# Mutating a minibinder against Pseudonocardia PqqD

The target was PqqD from Pseudonocardia, a small protein of pyrroloquinoline quinone biosynthesis, though the sequence used may cover only one domain of it.

Target sequence: MPAPRRGERAARAATVTGGSRPRLGRHVRMRPDRPTDGWVLLGPETVVVLNRTGHAVLRLCDGERTVDDIVAALVADFDEADELVVGEQVRDYLARLVDRNLVALG

The site on the target ran from a strand (Val48 to Leu50) through Asn51 and onto a helical surface. There, Leu74, Val86, Val90 and Tyr93 offered hydrophobic contact, as did Phe78 in a loop. The site's charged residues included Arg52, Glu80, Arg96 and Arg100.

Starting binder, 74 residues: SEAEEIRKELKELIKKAKGEDKKEAELFLKQLEFYIENGEEGEEIFYNYHLFMLFLKLFVNKLKKKIEEEEKEQ

Modelled complex:
């Protein structure tokens, strides 16, 4: 893996881990979208539509829960969930949102 | 495809589902059909296709079990 550049924060998205504590990015808000009965993320220069799964994840991103806590909450009602696989996909989803400055870590 | 097989199964479950389960199943179906119709463009909108499919499968399994239990009680 390439090392971060000296004197500059890494230009790449931070690695999302089970111990990361995600929250909505600065100036990012989650709002209901009444015409669709869904939700949107509103950033300074972008709007991202959330499907049910995206909303379920992001409503738990409070800067206090770790990703592991979020995954446990998401699978709590499902007997057959593979928590490791769900965790991988939650981290991948959040990493994509970190790349877009919609989610911040830590 | 897996998505089309789950779509068929979900449509059948919706006929039997009740209340909030039916409403949730219908929302999942609408979103699944969006992915089927739009392919990679749907992923560029939501960024979570694989996670969506994981939870859809879990939801379908849970709904099937719930309907089976309700039918036994009648």
């Amino acid at each position: 893996m390439p090392a971060p550049r000296r004197g500059e924060r890494a230009a790449r998205a931070a690695t999302v881990t089970g111990g990361s504590r995600p929250r909505l990015g600065r100036h990012v808000r989650m709002r209901p979208d009444r015409p669709t009965d869904g939700w949107v993320l509103l950033g300074p220069e972008t709007v991202v539509v959330l499907n049910r799964t995206g909303h379920a994840v992001l409503r738990l991103c409070d800067g206090e829960r770790t990703v592991d806590d979020i995954v446990a909450a998401l699978v709590a009602d499902f007997d057959e969930a593979d928590e490791l696989v769900v965790g991988e996909q939650v981290r991948d989803y959040l990493a994509r949102l970190v790349d877009r400055n919609l989610v911040a870590l830590g | 495809s897996e998505a089309e097989e789950i779509r068929k199964e979900l449509k059948e479950l919706i006929k039997k589902a009740k209340g909030e389960d039916k409403k949730e199943a219908e929302l999942f179906l609408k979103q699944l059909e969006f992915y089927i119709e739009n392919g990679e463009e749907g992923e560029e909108i939501f960024y979570n296709y694989h996670l969506f499919m994981l939870f859809l499968k879990l939801f379908v399994n849970k709904l099937k079990k719930k309907i089976e239990e309700e039918e036994k009680e009648q």

The binder met this site with helices 2, 3 and 4 and the loop between the last two. All structures and binding effects described here came from computation, not from measurement.

## Phenylalanine 46 to tyrosine

Phe46, in binder helix 3, lay against the target's Val49, Leu50 and Asn51. With tyrosine there, the binder was predicted to bind about as well as before, and the starting design remained the parent sequence. The new ring touched the same residues, so the added hydroxyl apparently found nothing useful to do.

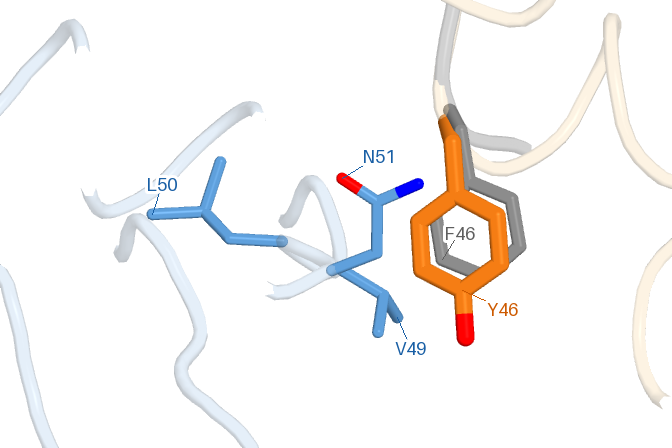
Binder phenylalanine 46 to tyrosine, with the old side chain in gray, the new one in orange, and target Val49, Leu50 and Asn51 in blue. The close-ups each come from a single predicted structure, whose polar contacts are dashed; some don't hold up in repeat predictions, and the text doesn't count them.

## Phenylalanine 55 to methionine

In binder helix 4, Phe55 contacted the target's Leu74, Phe78 and Val86. Introducing methionine raised predicted binding, and this variant became the parent sequence. Met55 kept Leu74 and Phe78 but no longer reached Val86, so the gain did not come from touching more residues. A flexible hydrophobic chain may simply have fitted this patch more comfortably than a rigid ring.

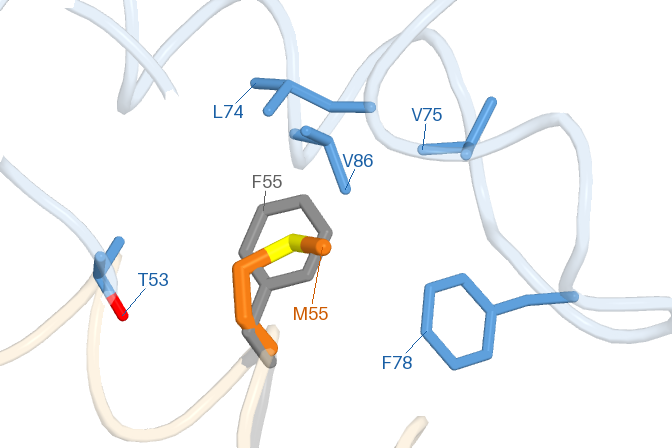
Binder phenylalanine 55 to methionine, with target Leu74, Phe78 and Val86.

## Tyrosine 47 to glutamate and histidine 50 to lysine

Tyr47, in the binder's loop, rested against target Val48, Tyr93, Arg96 and Arg100 and hydrogen-bonded to Arg100, while His50 in helix 4 touched target Gln89. When both mutations were introduced, computed binding was essentially unchanged, and the pair was not kept.

Glu47 touched Arg96 and formed a salt bridge with Arg100, and Lys50 still met Gln89. Elsewhere, binder Glu43 lost its salt bridge to target Arg96, and binder Leu51 lost contact with target Tyr93. The new charge pair may have roughly offset these losses.

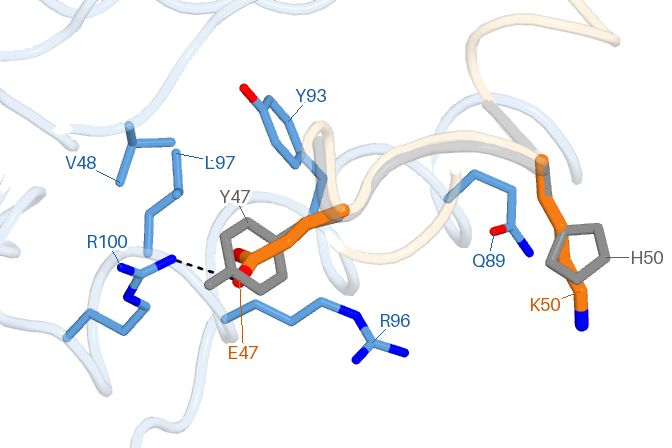
Binder tyrosine 47 to glutamate and histidine 50 to lysine, with target Gln89, Tyr93, Arg96 and Arg100.

## Asparagine 48 to histidine and leucine 58 to glutamate

The binder's loop residue Asn48 hydrogen-bonded to target Asn51 and touched Tyr93, and Leu58 in helix 4 sat against target Phe78 and Ala81. The predicted change for this pair was a large decrease in binding, so the parent sequence stood.

The variant could not be placed reliably on the target, leaving no new contacts to inspect. A bulkier ring in the loop or a charge against a hydrophobic patch could each have been costly, and their effects could not be separated.

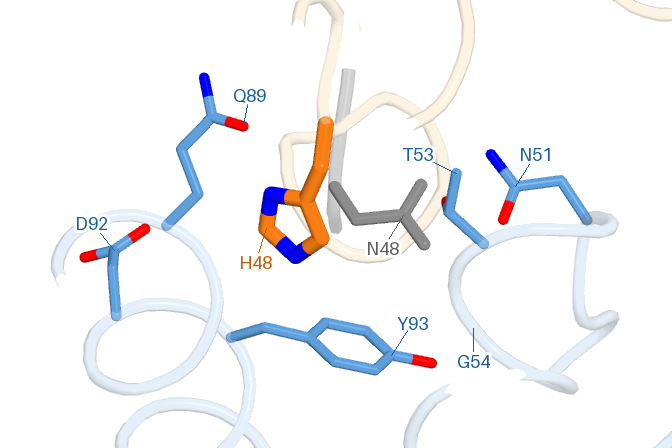
Binder asparagine 48 to histidine, with target Asn51, Thr53 and Tyr93.

## Tyrosine 35 to leucine and leucine 51 to isoleucine

In the parent sequence, Tyr35 of helix 2 hydrogen-bonded to target Asn51, and Leu51 of helix 4 nestled among target Thr53, Gln89, Val90 and Tyr93. With these two mutations, the binder ended up with far worse predicted binding, and both were dropped.

No dependable bound arrangement emerged. Leucine cannot supply the tyrosine's hydrogen bond, and isoleucine branches closer to the backbone than leucine, which might have spoiled the fit at position 51. Either could have been responsible.

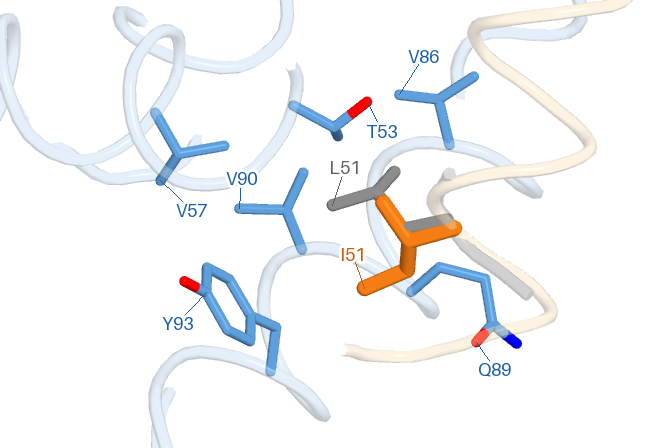
Binder leucine 51 to isoleucine, laid onto the parent's pose, with target Thr53, Gln89, Val90 and Tyr93.

## Asparagine 48 to leucine and leucine 51 to threonine

Binder Asn48 and Leu51 both touched target Tyr93, with the former also bonding to target Asn51 and the latter reaching Thr53, Gln89 and Val90. Introducing leucine and threonine sharply lowered modelled binding, and the parent sequence was retained.

The binder's position on the target was too uncertain to interpret. The pair removed a hydrogen-bonding amide and put a smaller, more polar residue in a largely hydrophobic spot, and both changes plausibly hurt.

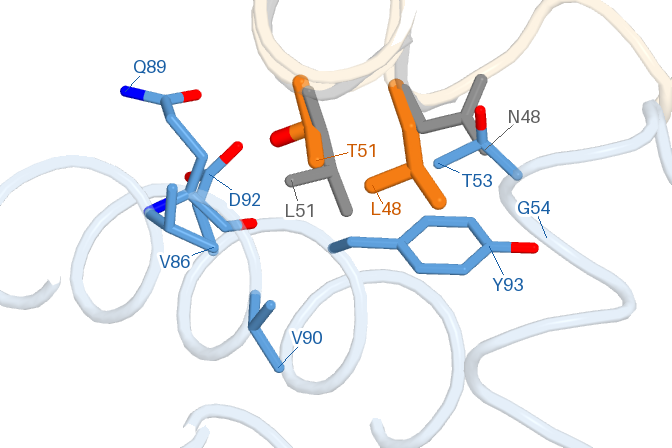
Binder asparagine 48 to leucine and leucine 51 to threonine, laid onto the parent's pose, with target Thr53, Val90 and Tyr93.

## Glutamine 31 to phenylalanine

Gln31, in binder helix 2, lay against target Asn51 and Arg52 and hydrogen-bonded to the backbone of Arg52. When phenylalanine was put in its place, predicted binding was weakened, and the mutation was not carried forward. The ring still touched both residues but could not make the hydrogen bond. That was the likely cost, since a backbone polar group covered without a partner is generally unfavorable.

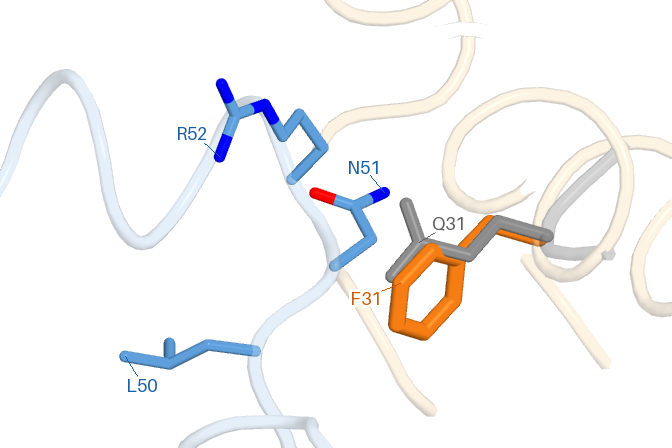
Binder glutamine 31 to phenylalanine, with target Leu50, Asn51 and Arg52.

## Tyrosine 47 to serine

This mutation removed the binder ring that spanned target Val48, Tyr93, Arg96 and Arg100. The computed effect on binding was essentially none, and the parent sequence stayed as it was. Ser47 touched only Tyr93, and the hydrogen bond to Arg100 was gone. For all its contacts, the tyrosine seemed to contribute little on balance.

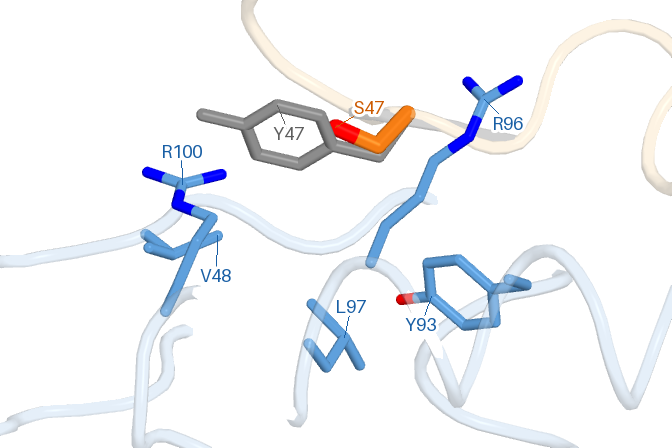
Binder tyrosine 47 to serine, with target Val48, Tyr93, Arg96 and Arg100.

## Leucine 51 to tyrosine and lysine 65 to serine

Binder Leu51 occupied the space between target Thr53, Gln89, Val90 and Tyr93, while Lys65, farther along helix 4, formed a salt bridge with target Glu80. With tyrosine and serine, the binder was expected to bind far worse, and neither was kept.

The prediction gave no trustworthy complex. Tyrosine may have been too large for the leucine's pocket, although removing the salt bridge could also have contributed.

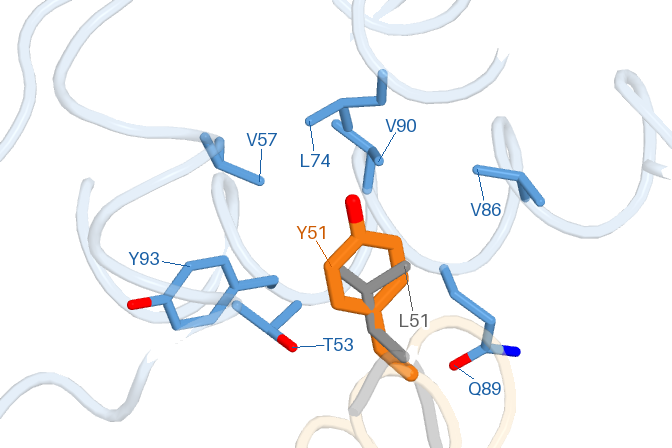
Binder leucine 51 to tyrosine, laid onto the parent's pose, with target Thr53, Val57, Val90 and Tyr93.

## Leucine 51 to glutamine

Here binder Leu51 was mutated alone, in its pocket of target Thr53, Gln89, Val90 and Tyr93. Introducing glutamine greatly lowered predicted binding, so leucine stayed.

There was no reliable placement to examine, but this time the loss belonged to a single position. Glutamine is close to leucine in size, which suggested that the pocket tolerated a polar amide poorly. A need for both leucine's shape and its hydrophobicity would also fit the isoleucine, threonine and tyrosine variants, though each carried a second mutation.

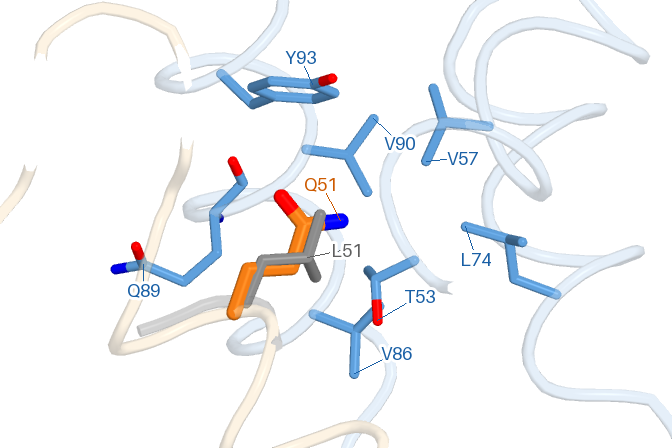
Binder leucine 51 to glutamine, laid onto the parent's pose, with target Thr53, Gln89, Val90 and Tyr93.

## Tyrosine 47 to glutamate and asparagine 61 to glutamate

Binder Tyr47 lay across target Val48, Tyr93, Arg96 and Arg100, whereas Asn61 in helix 4 only grazed target Glu80. When both became glutamate, modelled binding was left much as it had been, and the parent sequence was kept.

Glu47 formed a salt bridge with Arg100, touched Tyr93 and Arg96, and made a backbone hydrogen bond to Arg96. Glu61 had no lasting contact. Binder Glu43 again lost its salt bridge to target Arg96, and binder Leu51 its contact with target Tyr93, so gains and losses probably cancelled.

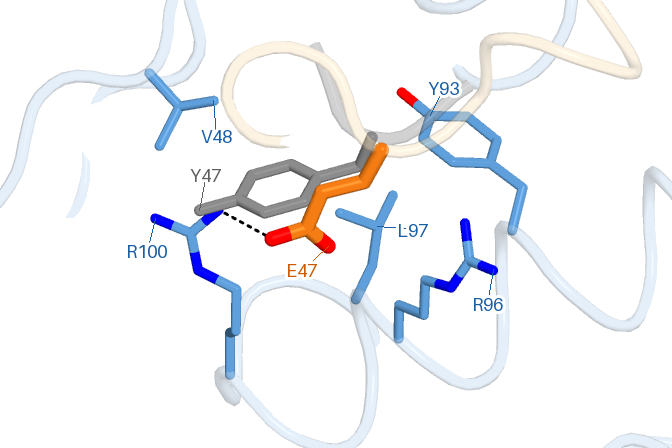
Binder tyrosine 47 to glutamate, with target Tyr93, Arg96 and Arg100.

## Asparagine 48 to tyrosine

This variant changed only binder Asn48, which hydrogen-bonded to target Asn51 and leaned on Tyr93. The predicted result was a large decrease in binding, and the mutation was discarded.

No well-defined binding mode was found. The loop probably needed a compact polar side chain that could make the hydrogen bond in limited space, a reading consistent with the histidine and leucine variants too.

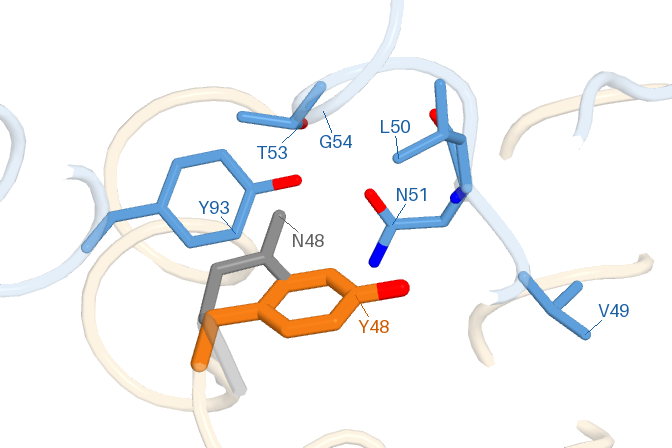
Binder asparagine 48 to tyrosine, laid onto the parent's pose, with target Asn51, Thr53, Gly54 and Tyr93.

## Phenylalanine 46 to arginine and asparagine 48 to leucine

Binder Phe46 covered target Val49, Leu50 and Asn51, and binder Asn48 engaged target Asn51 and Tyr93. With both replaced, the binder ended up binding far worse in the prediction, and the parent sequence stood.

The binder shifted on the target. Arg46 found no stable partner, Leu48 settled against target Thr53, Val57, Val90 and Tyr93, and binder Tyr47 picked up target Asp92. Meanwhile binder Leu27 and Gln31 came away from target Arg52, breaking the hydrogen bond from Gln31 to its backbone. The new hydrophobic contacts apparently did not repay these losses, though neither mutation could be blamed alone.

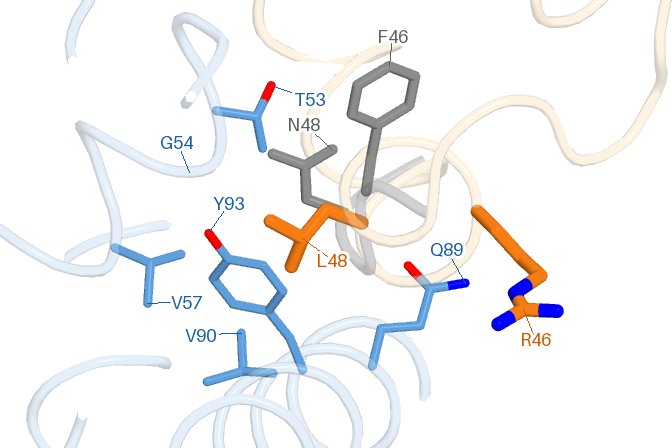
Binder asparagine 48 to leucine and phenylalanine 46 to arginine, with the old binder laid onto the new pose beside target Thr53, Val57, Val90 and Tyr93.

## Glutamate 24 to aspartate

Glu24, in binder helix 2, formed a salt bridge with target Arg52. Introducing aspartate left predicted binding intact, and the parent sequence was unchanged. The shorter acid made the same salt bridge, presumably because the long, flexible arginine could accommodate the difference in reach.

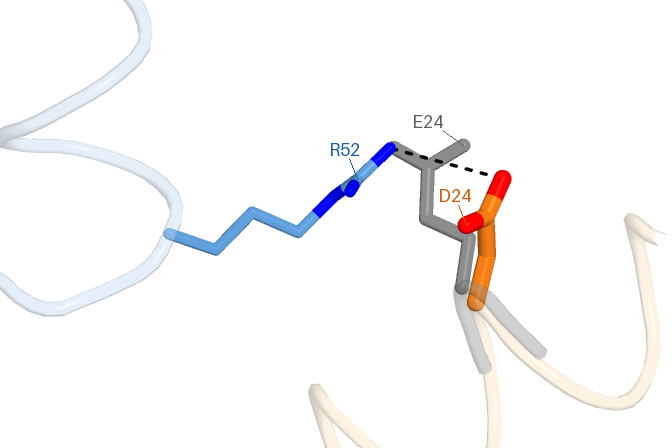
Binder glutamate 24 to aspartate, with target Arg52.

## Glutamate 41 to lysine

Glu41, in binder helix 3, had no persistent contact with the target. When lysine was introduced, computed binding was essentially unchanged, and the mutation was not adopted. Lys41 found no partner either, so the charge reversal was probably too far from the target to matter.

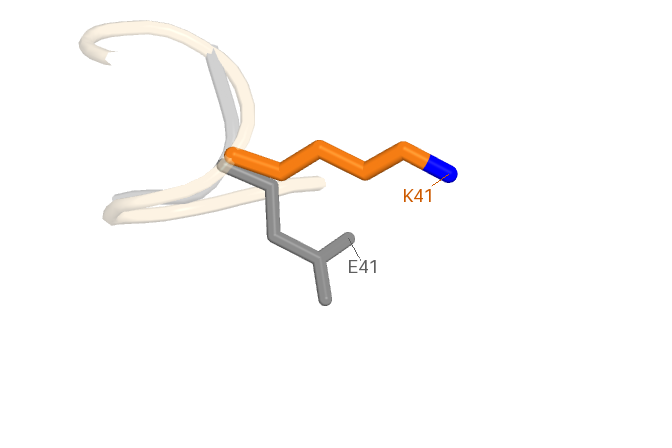
Binder glutamate 41 to lysine, with no target residue near enough to be drawn.

## Phenylalanine 28 to tyrosine and histidine 50 to lysine

Phe28 in binder helix 2 lay against target Arg52, and His50 in helix 4 against target Gln89. The predicted change was an increase in binding, and this variant became the parent sequence.

Tyr28 and Lys50 kept the same partners, so the contacts did not explain the gain. Tyrosine might have interacted more favorably with the arginine's charged group, and lysine generally suits a helix better than histidine. Lys50 had appeared earlier in a neutral pair, but neither mutation was tested alone, so the credit belonged to the two together.

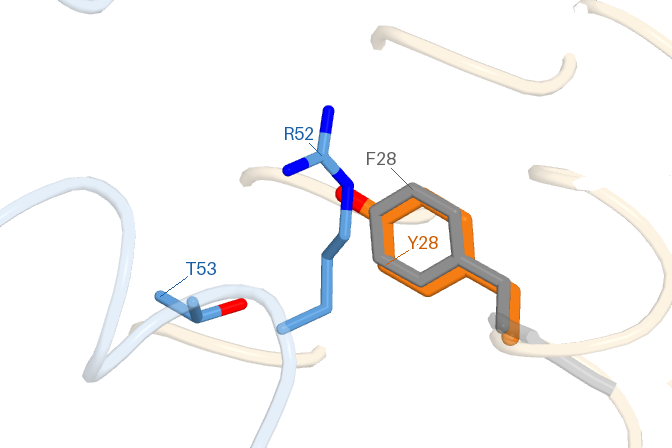
Binder phenylalanine 28 to tyrosine, with target Arg52 and Thr53.

## The resulting design

The best design carried phenylalanine 28 to tyrosine, histidine 50 to lysine and phenylalanine 55 to methionine. It was predicted to bind far better than the starting design, and its interface was modelled with confidence.

Final sequence: SEAEEIRKELKELIKKAKGEDKKEAELYLKQLEFYIENGEEGEEIFYNYKLFMLMLKLFVNKLKKKIEEEEKEQ

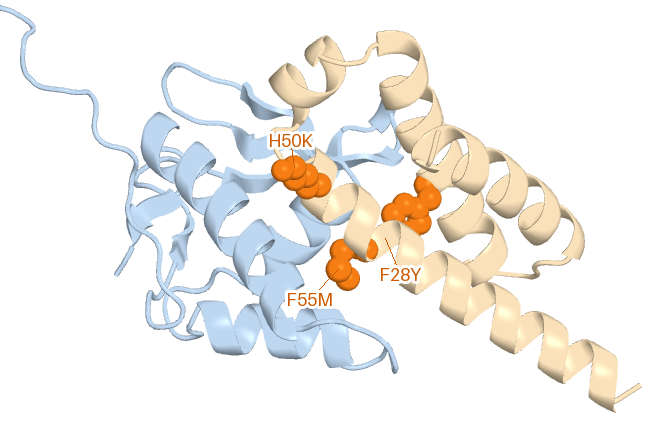
The whole final complex, with the target in pale blue, the binder in pale orange, and the side chains that differ from the start as orange spheres.

## What this target wants from a binder

The predictions most clearly favored keeping leucine at binder position 51, among target Thr53, Gln89, Val90 and Tyr93, and asparagine at position 48, hydrogen-bonded to target Asn51. Every variant that altered either fared far worse, including a single mutation at each. They also favored glutamine at binder position 31, where it could bond to the backbone of target Arg52.

Around this core, the predicted gains came from refining existing contacts. A flexible methionine at binder position 55 suited target Leu74 and Phe78, and binder Tyr28 and Lys50 were favored as a pair against target Arg52 and Gln89. Other binder positions were tolerant: 46 accepted phenylalanine or tyrosine, 24 either acid, and 41 either charge, while 47 took serine or, in paired mutations, glutamate.

The changes to avoid, by these predictions, were a polar residue at binder position 51, a bulky ring at 48, and a side chain unable to hydrogen-bond at 31. Other replacements at 48 and 51, a charge at 46 or 58, and the loss of Tyr35 or Lys65 also deserved caution, although they appeared only in double mutants and their individual costs remained unknown.